Engineer: The site on this BioF2-like acetyltransferase domain-containing protein from Lachnospiraceae mixes exposed hydrophobic side chains with aspartates, arginines and a run of lysines. How does a nanobody cover the greasy parts without burying charges that have no partner?

The target sequence is: MIDVCYQKKFFQKFSLKVNQIWYPGAVSVSELLRQRRRADILFVHGVPFEQTKGRFCGWQEYHTCMNDITRPEEEMLAAVNKAVRYQFRRSEKDQLEVQFYTKTDIAQSPELMDTFAKLYERMYQSKGSDTKLNVSAVQKYLEADAILFSAVWHEGEMLVFHSYICDATDARLLHSASCFREESADQSMIGRANKRLHWEDILYFKKKGLLRYDWGGISDFDNPNGIDEFKLKFGGDKITYYNVFAGNTLSGKLAVTAMKLLKRVN

The starting nanobody is: QVQLQESGGGLVQAGGSLRLSCAASGSISSSNAMGWYRQAPGKQREFVAISVGEVLNYAGSVKGRFTISRDNAKNTVYLQMNSLEPEDTAVYYCNVYQGLKYYWGQGTQVTVSA

Predicted structure:
């Protein structure tokens, strides 16, 4: 189970303390509320439908792709799309350097966080978005030892990074960013680097004894977009679970009620 | 449907040892993960140890004191707990992972007295 707290702005105006809880397993939402939590609202991710019921609770159905990474590596590789497997082999010629960064590694090289944040911002700027890496939230996951970063370097430049929130059994893709270059050959290499890094991330977590790799969402199982199709090429399964938004304080209860009235949650 | 039964809990003095057992019913292969979690009163359930294939992994707080092992012929996982501390007092839960699903036992109480 992943369990962190940070301040989050609601309705572009109100700052509330949110307790983010991922993969609580057998621990019920009701039990989590009874544990003297100091947050205004609980966001409980990855629960069965039976856990969605409660006073001052809202919920969302969540669609994702999950890989069972306990399977033998050969079986996992055979389940990957054939064209993607070819990209893995082709990437061996690209002089790519794959690196993994734990809490300790980031603490020893504080400039890494700035590098991740800049790459993330530049990618979204190229898409016409002001989206920024939420560094304050990332720091809470680092403090909890619940986040891993991975990157591909080429000739001293970071081409791609991924971040995963994780515990001892589950890893969930949180951030993905690639650099932009105008040259077609460079774009092809960066695309191979991103595919290679996802595979190297899966093998990294498998070697650490994790059980599940969560791709961090599929927008539509029936009409997948290009991102959904990309995630589904790695041999994972379509999984539905539920996210619960549970009011704990008066302010948190009002926020959940407002989310339900605005039909942002059920 | 996998069913799990834990045993071997009890009261022990600090510095003592206990061995927990968990027998799984149903069809379990050696590649299925088996593990232990624990929950102290008023605290969250926390990871203790897991066995998956040839990989063994431990929480930092128990590493070097606890040893997970399994008997695949009996579909049974064990937790050897040495150098027990009062902070190890909890209900210990067995789990099995199969087919992207987790199956949980009812738990066994371990109490470590000062």
């Amino acid at each position: 189970m992943i369990d962190v707290c940070y301040q989050k702005k609601f309705f572009q105006k109100f700052s509330l303390k949110v307790n983010q809880i991922w993969y609580p397993g057998a621990v019920s939402v009701s039990e989590l509320l009874r544990q003297r939590r100091r947050a205004d609202i609980l966001f409980v991710h990855g629960v069965p439908f039976e856990q969605t019921k409660g006073r001052f609770c809202g919920w969302q159905e969540y669609h994702t792709c999950m890989n069972d990474i306990t399977r033998p590596e050969e079986e996992m590789l055979a389940a990957v799309n054939k064209a993607v497997r070819y990209q893995f082999r082709r990437s061996e010629k690209d002089q790519l350097e794959v690196q993994f960064y734990t809490k300790t590694d980031i603490a020893q090289s504080p400039e890494l966080m700035d590098t991740f944040a800049k790459l993330y911002e530049r990618m979204y700027q190229s898409k016409g978005s002001d989206t920024k890496l939420n560094v304050s939230a990332v720091q809470k996951y680092l403090e909890a030892d619940a986040i891993l970063f991975s990157a591909v370097w080429h000739e001293g430049e970071m081409l791609v990074f991924h971040s995963y929130i994780c515990d001892a059994t589950d890893a969930r893709l949180l951030h993905s960013a690639s650099c932009f270059r105008e040259e077609s050959a460079d774009q092809s290499m960066i695309g191979r680097a991103n595919k290679r890094l996802h595979w190297e991330d899966i093998l990294y977590f498998k070697k650490k004894g994790l059980l599940r790799y969560d791709w961090g969402g599929i927008s539509d199982f029936d009409n997948p977009n290009g991102i959904d199709e990309f995630k589904l090429k790695f041999g994972g399964d379509k999984i539905t679970y539920y996210n619960v938004f549970a009011g704990n304080t008066l302010s948190g209860k009002l926020a959940v009620t407002a989310m339900k009235l605005l039909k942002r949650v059920n | 449907q996998v069913q799990l039964q834990e045993s071997g809990g009890g009261l022990v003095q600090a510095g003592g040892s206990l061995r927990l057992s968990c027998a799984a019913s149903g069809s379990i292969s050696s590649s299925n993960a088996m593990g232990w979690y624990r929950q102290a009163p008023g605290k969250q359930r926390e990871f203790v140890a897991i066995s998956v294939g040839e990989v063994l992994n431990y929480a930092g707080s128990v590493k070097g004191r606890f040893t997970i092992s399994r008997d695949n012929a009996k579909n049974t996982v064990y937790l050897q707990m040495n150098s027990l501390e009062p902070e190890d007092t909890a209900v210990y839960y067995c789990n099995v992972y199969q087919g992207l699903k987790y199956y949980w036992g009812q738990g066994t109480q371990v109490t470590v007295s000062a």

Analyst: That depends on the fit of each side chain. The structures, like the effects of every mutation, are inferred from computational prediction rather than measured. Numbering runs sequentially along each chain, without an antibody scheme.

At the start, the binder's A33, I50, V52, Y97 and Y102, drawn from all three CDRs, surround the target's L211. Its framework reaches the target's M1, D3, A26, V27 and A168. Each variant is compared with the parent sequence, meaning the best design so far.

Engineer: Y102R: good idea or bad idea for binding?

Analyst: Bad idea; predicted binding drops sharply. In CDR3, Y102 hydrogen-bonds to the target's D170 and lies against L211 and R212. Arginine might seem a natural partner for an aspartate, but it gives up the aromatic ring and brings positive charge near R212. Either could matter, though the variant has no reliable pose in which to check. The tyrosine stays.

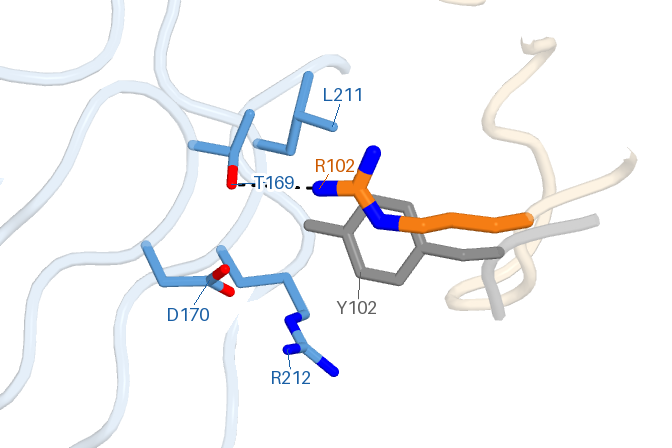
Y102R beside the target's T169, D170, L211 and R212, with the old side chain gray, the new one orange and target residues blue. Throughout, dashed lines are the polar contacts of just the one model drawn; the description keeps to bonds found in a majority of the models.

Engineer: Is N57V harmful or helpful?

Analyst: Very harmful, according to the prediction. N57, in CDR2, hydrogen-bonds to the backbone of the target's K208. Valine has no polar group to replace the amide, so losing that bond is a plausible cause. The variant cannot be placed on the target with confidence, and the parent sequence keeps N57.

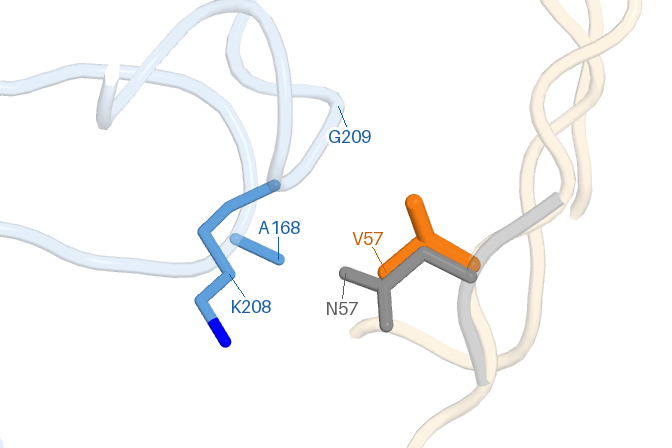
N57V near the target's A168, K208 and G209, with the variant laid onto the earlier design's pose.

Engineer: Weaker or stronger: the binder with Y97N?

Analyst: Much weaker, as modelled. Y97 in CDR3 hydrogen-bonds to the target's D68 and the backbone of L211, while packing against D68, T70, L211 and R212. Asparagine can form hydrogen bonds too, but it is probably too short to span that patch. No dependable pose emerges, and Y97 stays.

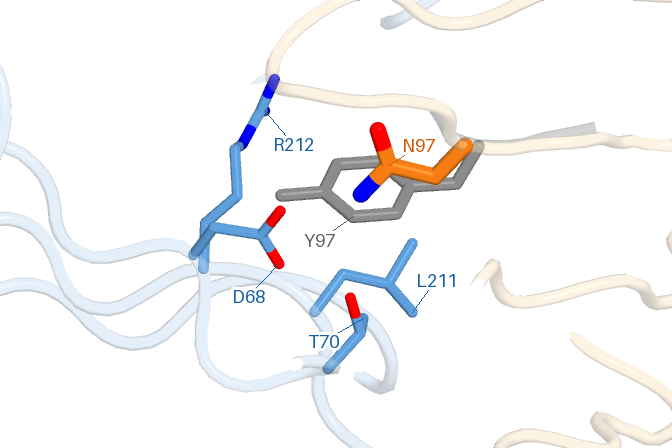
Y97N with the target's D68, T70, L211 and R212.

Engineer: Should I prioritize V52T when choosing which binders to make?

Analyst: Yes; predicted binding rises a great deal. V52, in CDR2, touches the target's T70, G209 and L211, whereas threonine touches only G209. The gains come elsewhere: the binder's E54 forms a salt bridge with K206, L100 reaches M66, and Y102 adds a hydrogen bond to T169. Threonine keeps valine's branched shape but trades a methyl for a hydroxyl, which may let the loop settle differently against this polar surface. T52 joins the parent sequence.

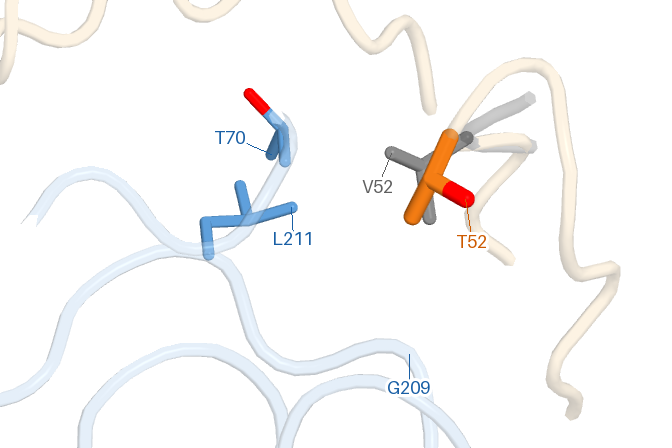
V52T with the target's T70, G209 and L211.

Engineer: Is Y102F a good idea or a bad one?

Analyst: A bad one; computed binding falls. Phenylalanine still rests against the target's T169, L211 and R212, but without the hydroxyl it loses the hydrogen bonds to T169 and D170, along with the packing on D170. Those polar contacts seem to contribute in this background, so the mutation is left out.

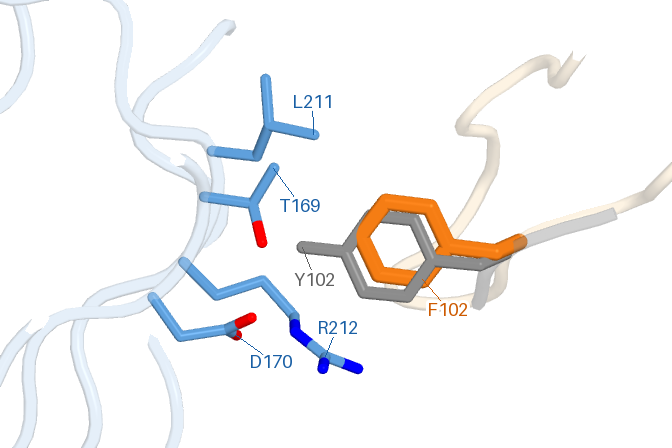
Y102F with the target's T169, D170, L211 and R212.

Engineer: Does L100F help or harm?

Analyst: Neither, apparently; predicted binding is about the same. L100, in CDR3, lies across the target's strand residues M66, D68, R212, D237 and I239, and its backbone hydrogen-bonds to R212. Phenylalanine keeps all of that and adds N67, but the binder's Y97 loses its bond to the L211 backbone. There seems to be room for a larger hydrophobe, with no net benefit. Leucine remains.

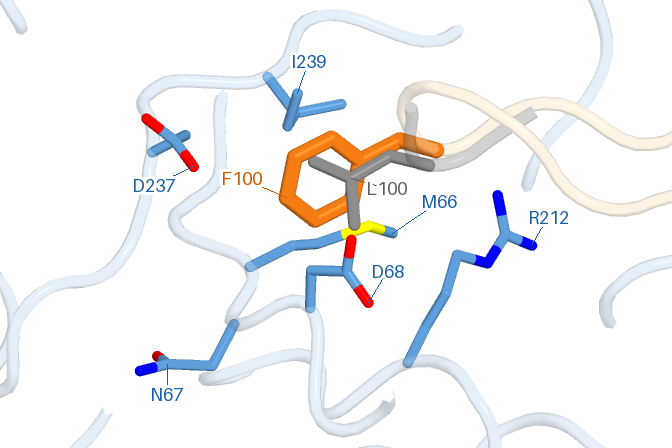
L100F among the target's M66, N67, D68, R212, D237 and I239.

Engineer: With V55F, is the binder weaker or stronger?

Analyst: Weaker, in the prediction. V55, in CDR2, sits against the target's G209. Phenylalanine leaves that glycine for the helical K206 and K207, and the binder's Y102 picks up a hydrogen bond to R212. Glycine exposes the backbone to close approach, and a compact side chain may fit there better than a ring. V55 is retained.

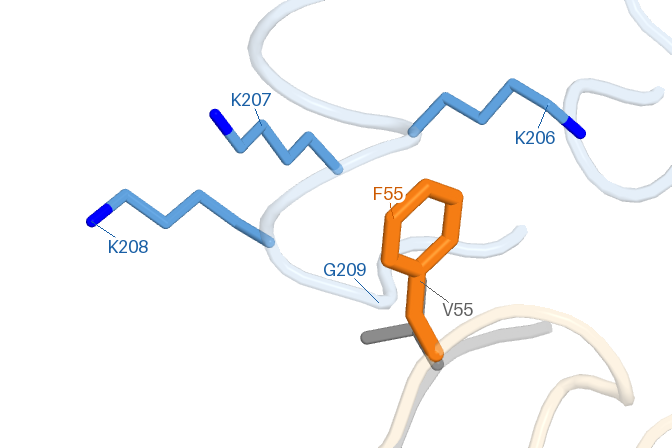
V55F beside the target's K206, K207, K208 and G209.

Engineer: Does Y102S deserve priority?

Analyst: No; binding is expected to fall steeply. Serine has a hydroxyl but lacks tyrosine's reach, and it holds no lasting contact with T169, D170, L211 or R212. The binder's A33 also comes off L211, Y97 loses its bond to D68, and L100 loses its backbone bond to R212. A new contact between the framework's R45 and the target's A26 does not compensate. The ring appears to support its neighbours too, and Y102 stays.

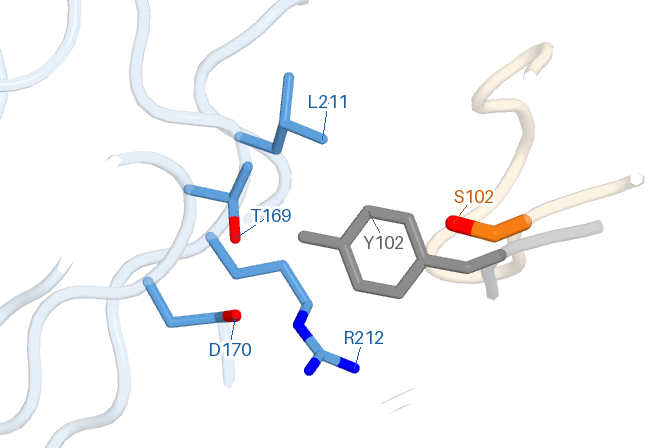
Y102S with the target's T169, D170, L211 and R212.

Engineer: Good idea or bad idea: N32R?

Analyst: Good idea; predicted affinity rises. N32, in CDR1, has no stable contact with the target, while the longer arginine packs against T70 in a target loop. No salt bridge appears, so reach is a likelier explanation than charge pairing. R32 is carried forward alongside T52.

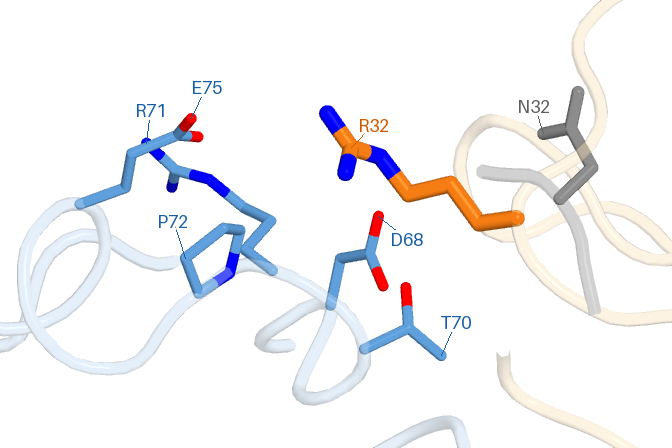
N32R near the target's D68, T70, R71, P72 and E75.

Engineer: On this parent sequence, is Y102F harmful or helpful?

Analyst: Neither; modelled binding holds about steady. As before, phenylalanine gives up the hydrogen bonds to the target's T169 and D170 while staying against T169, L211 and R212. Perhaps R32 makes those bonds more dispensable, but the local contacts do not explain the difference. With nothing gained, tyrosine is kept.

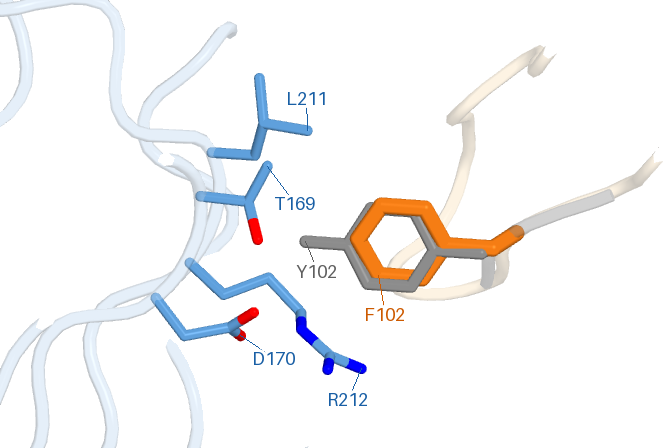
Y102F in the R32 background, with the target's T169, D170, L211 and R212.

Engineer: Weaker or stronger with G53D?

Analyst: Neither, as computed. Neither glycine nor aspartate at this CDR2 position makes a persistent target contact. The binder's R32 gains packing on the target's R71, while T52 loses G209. Those shifts may offset each other, and the added charge finds no partner on the target. G53 stays.

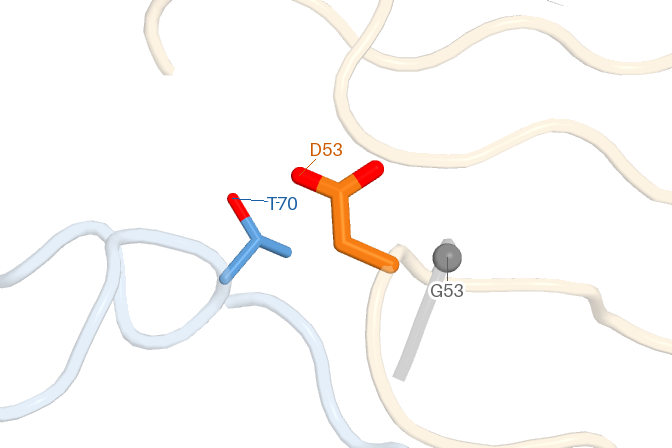
G53D near the target's T70.

Engineer: Should I put V55E high on my list?

Analyst: No, deprioritize it; predicted binding falls a long way. In the current parent sequence, V55 packs against the target's K207 and G209. Glutamate exchanges both for a salt bridge with K206, but the binder's E54 loses its own bridge to that lysine. A33 also leaves L211, and Y97 loses its bond to D68. The adjacent glutamates may compete for one partner and unsettle the pose. Like phenylalanine, glutamate gives up G209, which again argues for something compact. Valine stays.

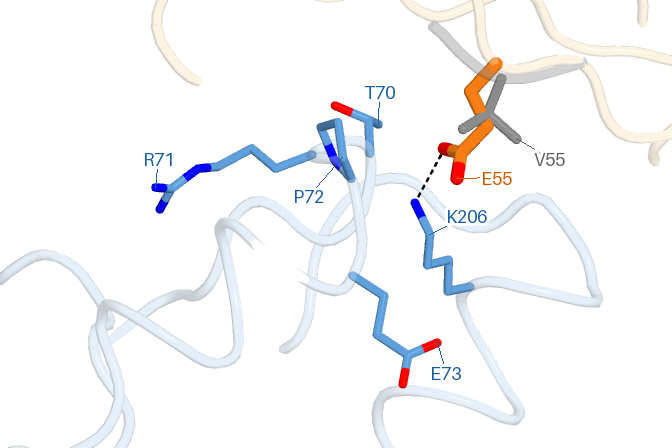
V55E with the target's T70, R71, P72, E73 and K206, with the old binder laid onto the new pose.

Engineer: For binding, is Y102Q a good or bad idea?

Analyst: Bad; the modelled drop is large. Glutamine only grazes the target's L211, losing tyrosine's contacts with T169, D170 and R212. As with serine, the contacts from the binder's A33 to L211, Y97 to D68 and L100's backbone to R212 suffer: the first loses its packing and the others their hydrogen bonds. A flexible polar chain evidently cannot stand in for the ring, so Y102 remains.

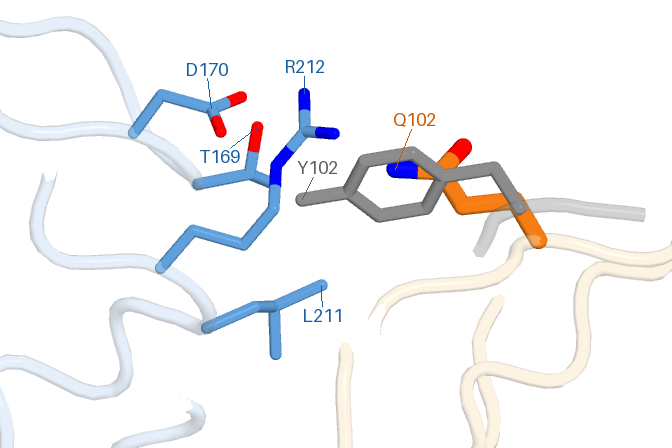
Y102Q with the target's T169, D170, L211 and R212.

Engineer: Harmful or helpful: S31I?

Analyst: Helpful, the prediction suggests. Neither serine nor isoleucine at this CDR1 position keeps in contact with the target. The neighbouring R32, however, gains hydrogen bonds to the target's T70, including its backbone. The branched isoleucine may restrict CDR1 so that the arginine is better placed, an indirect effect. I31 enters the parent sequence.

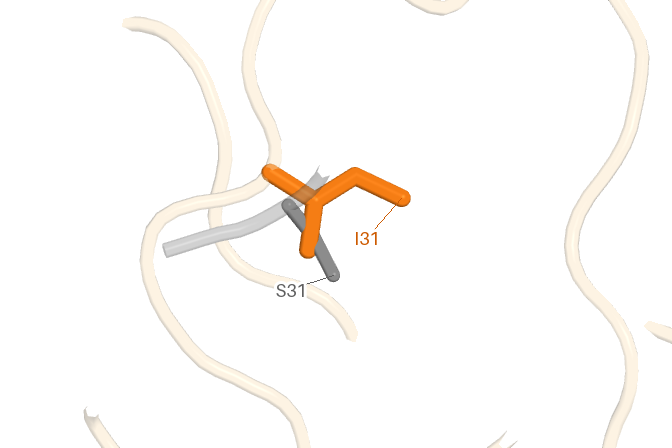
S31I, with no target residue close enough to be drawn.

Engineer: Which design comes out best overall?

Analyst: The one with S31I+N32R+V52T. It has a confidently modelled interface and is predicted to bind far better than the starting nanobody.

Its sequence is: QVQLQESGGGLVQAGGSLRLSCAASGSISSIRAMGWYRQAPGKQREFVAISTGEVLNYAGSVKGRFTISRDNAKNTVYLQMNSLEPEDTAVYYCNVYQGLKYYWGQGTQVTVSA

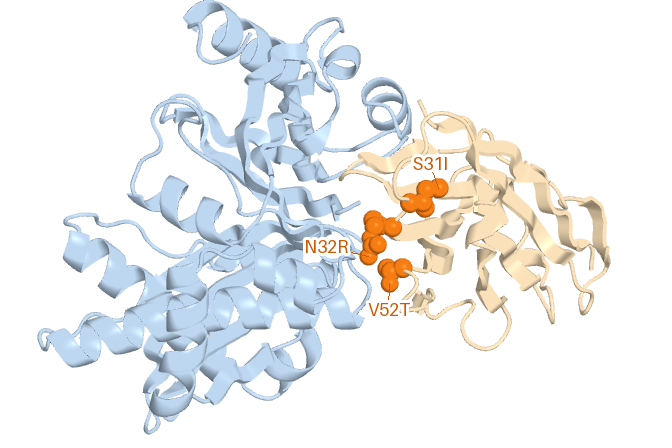
The whole final complex, with the target pale blue, the binder pale orange and the side chains that differ from the start as orange spheres.

Engineer: So what does this target want from a binder?

Analyst: The predictions favor an aromatic core over the target's L211 and R212. The binder's Y97 supplies packing and hydrogen bonds there, and position 102 needs a ring, preferably tyrosine, whose hydroxyl reaches T169 and D170. Position 100 accepts leucine or phenylalanine across the target's strands.

Around that core, they favor N57 for the target's K208 backbone, a compact V55 against G209, and threonine at 52, which accompanies the salt bridge from E54 to K206. In CDR1, they favor arginine at 32 to reach the target's T70, with isoleucine beside it at 31.

They argue against arginine, serine or glutamine at 102, asparagine at 97, valine at 57, and phenylalanine or glutamate at 55. An opposite charge nearby is not reason enough to add a charged side chain, especially when it costs existing packing.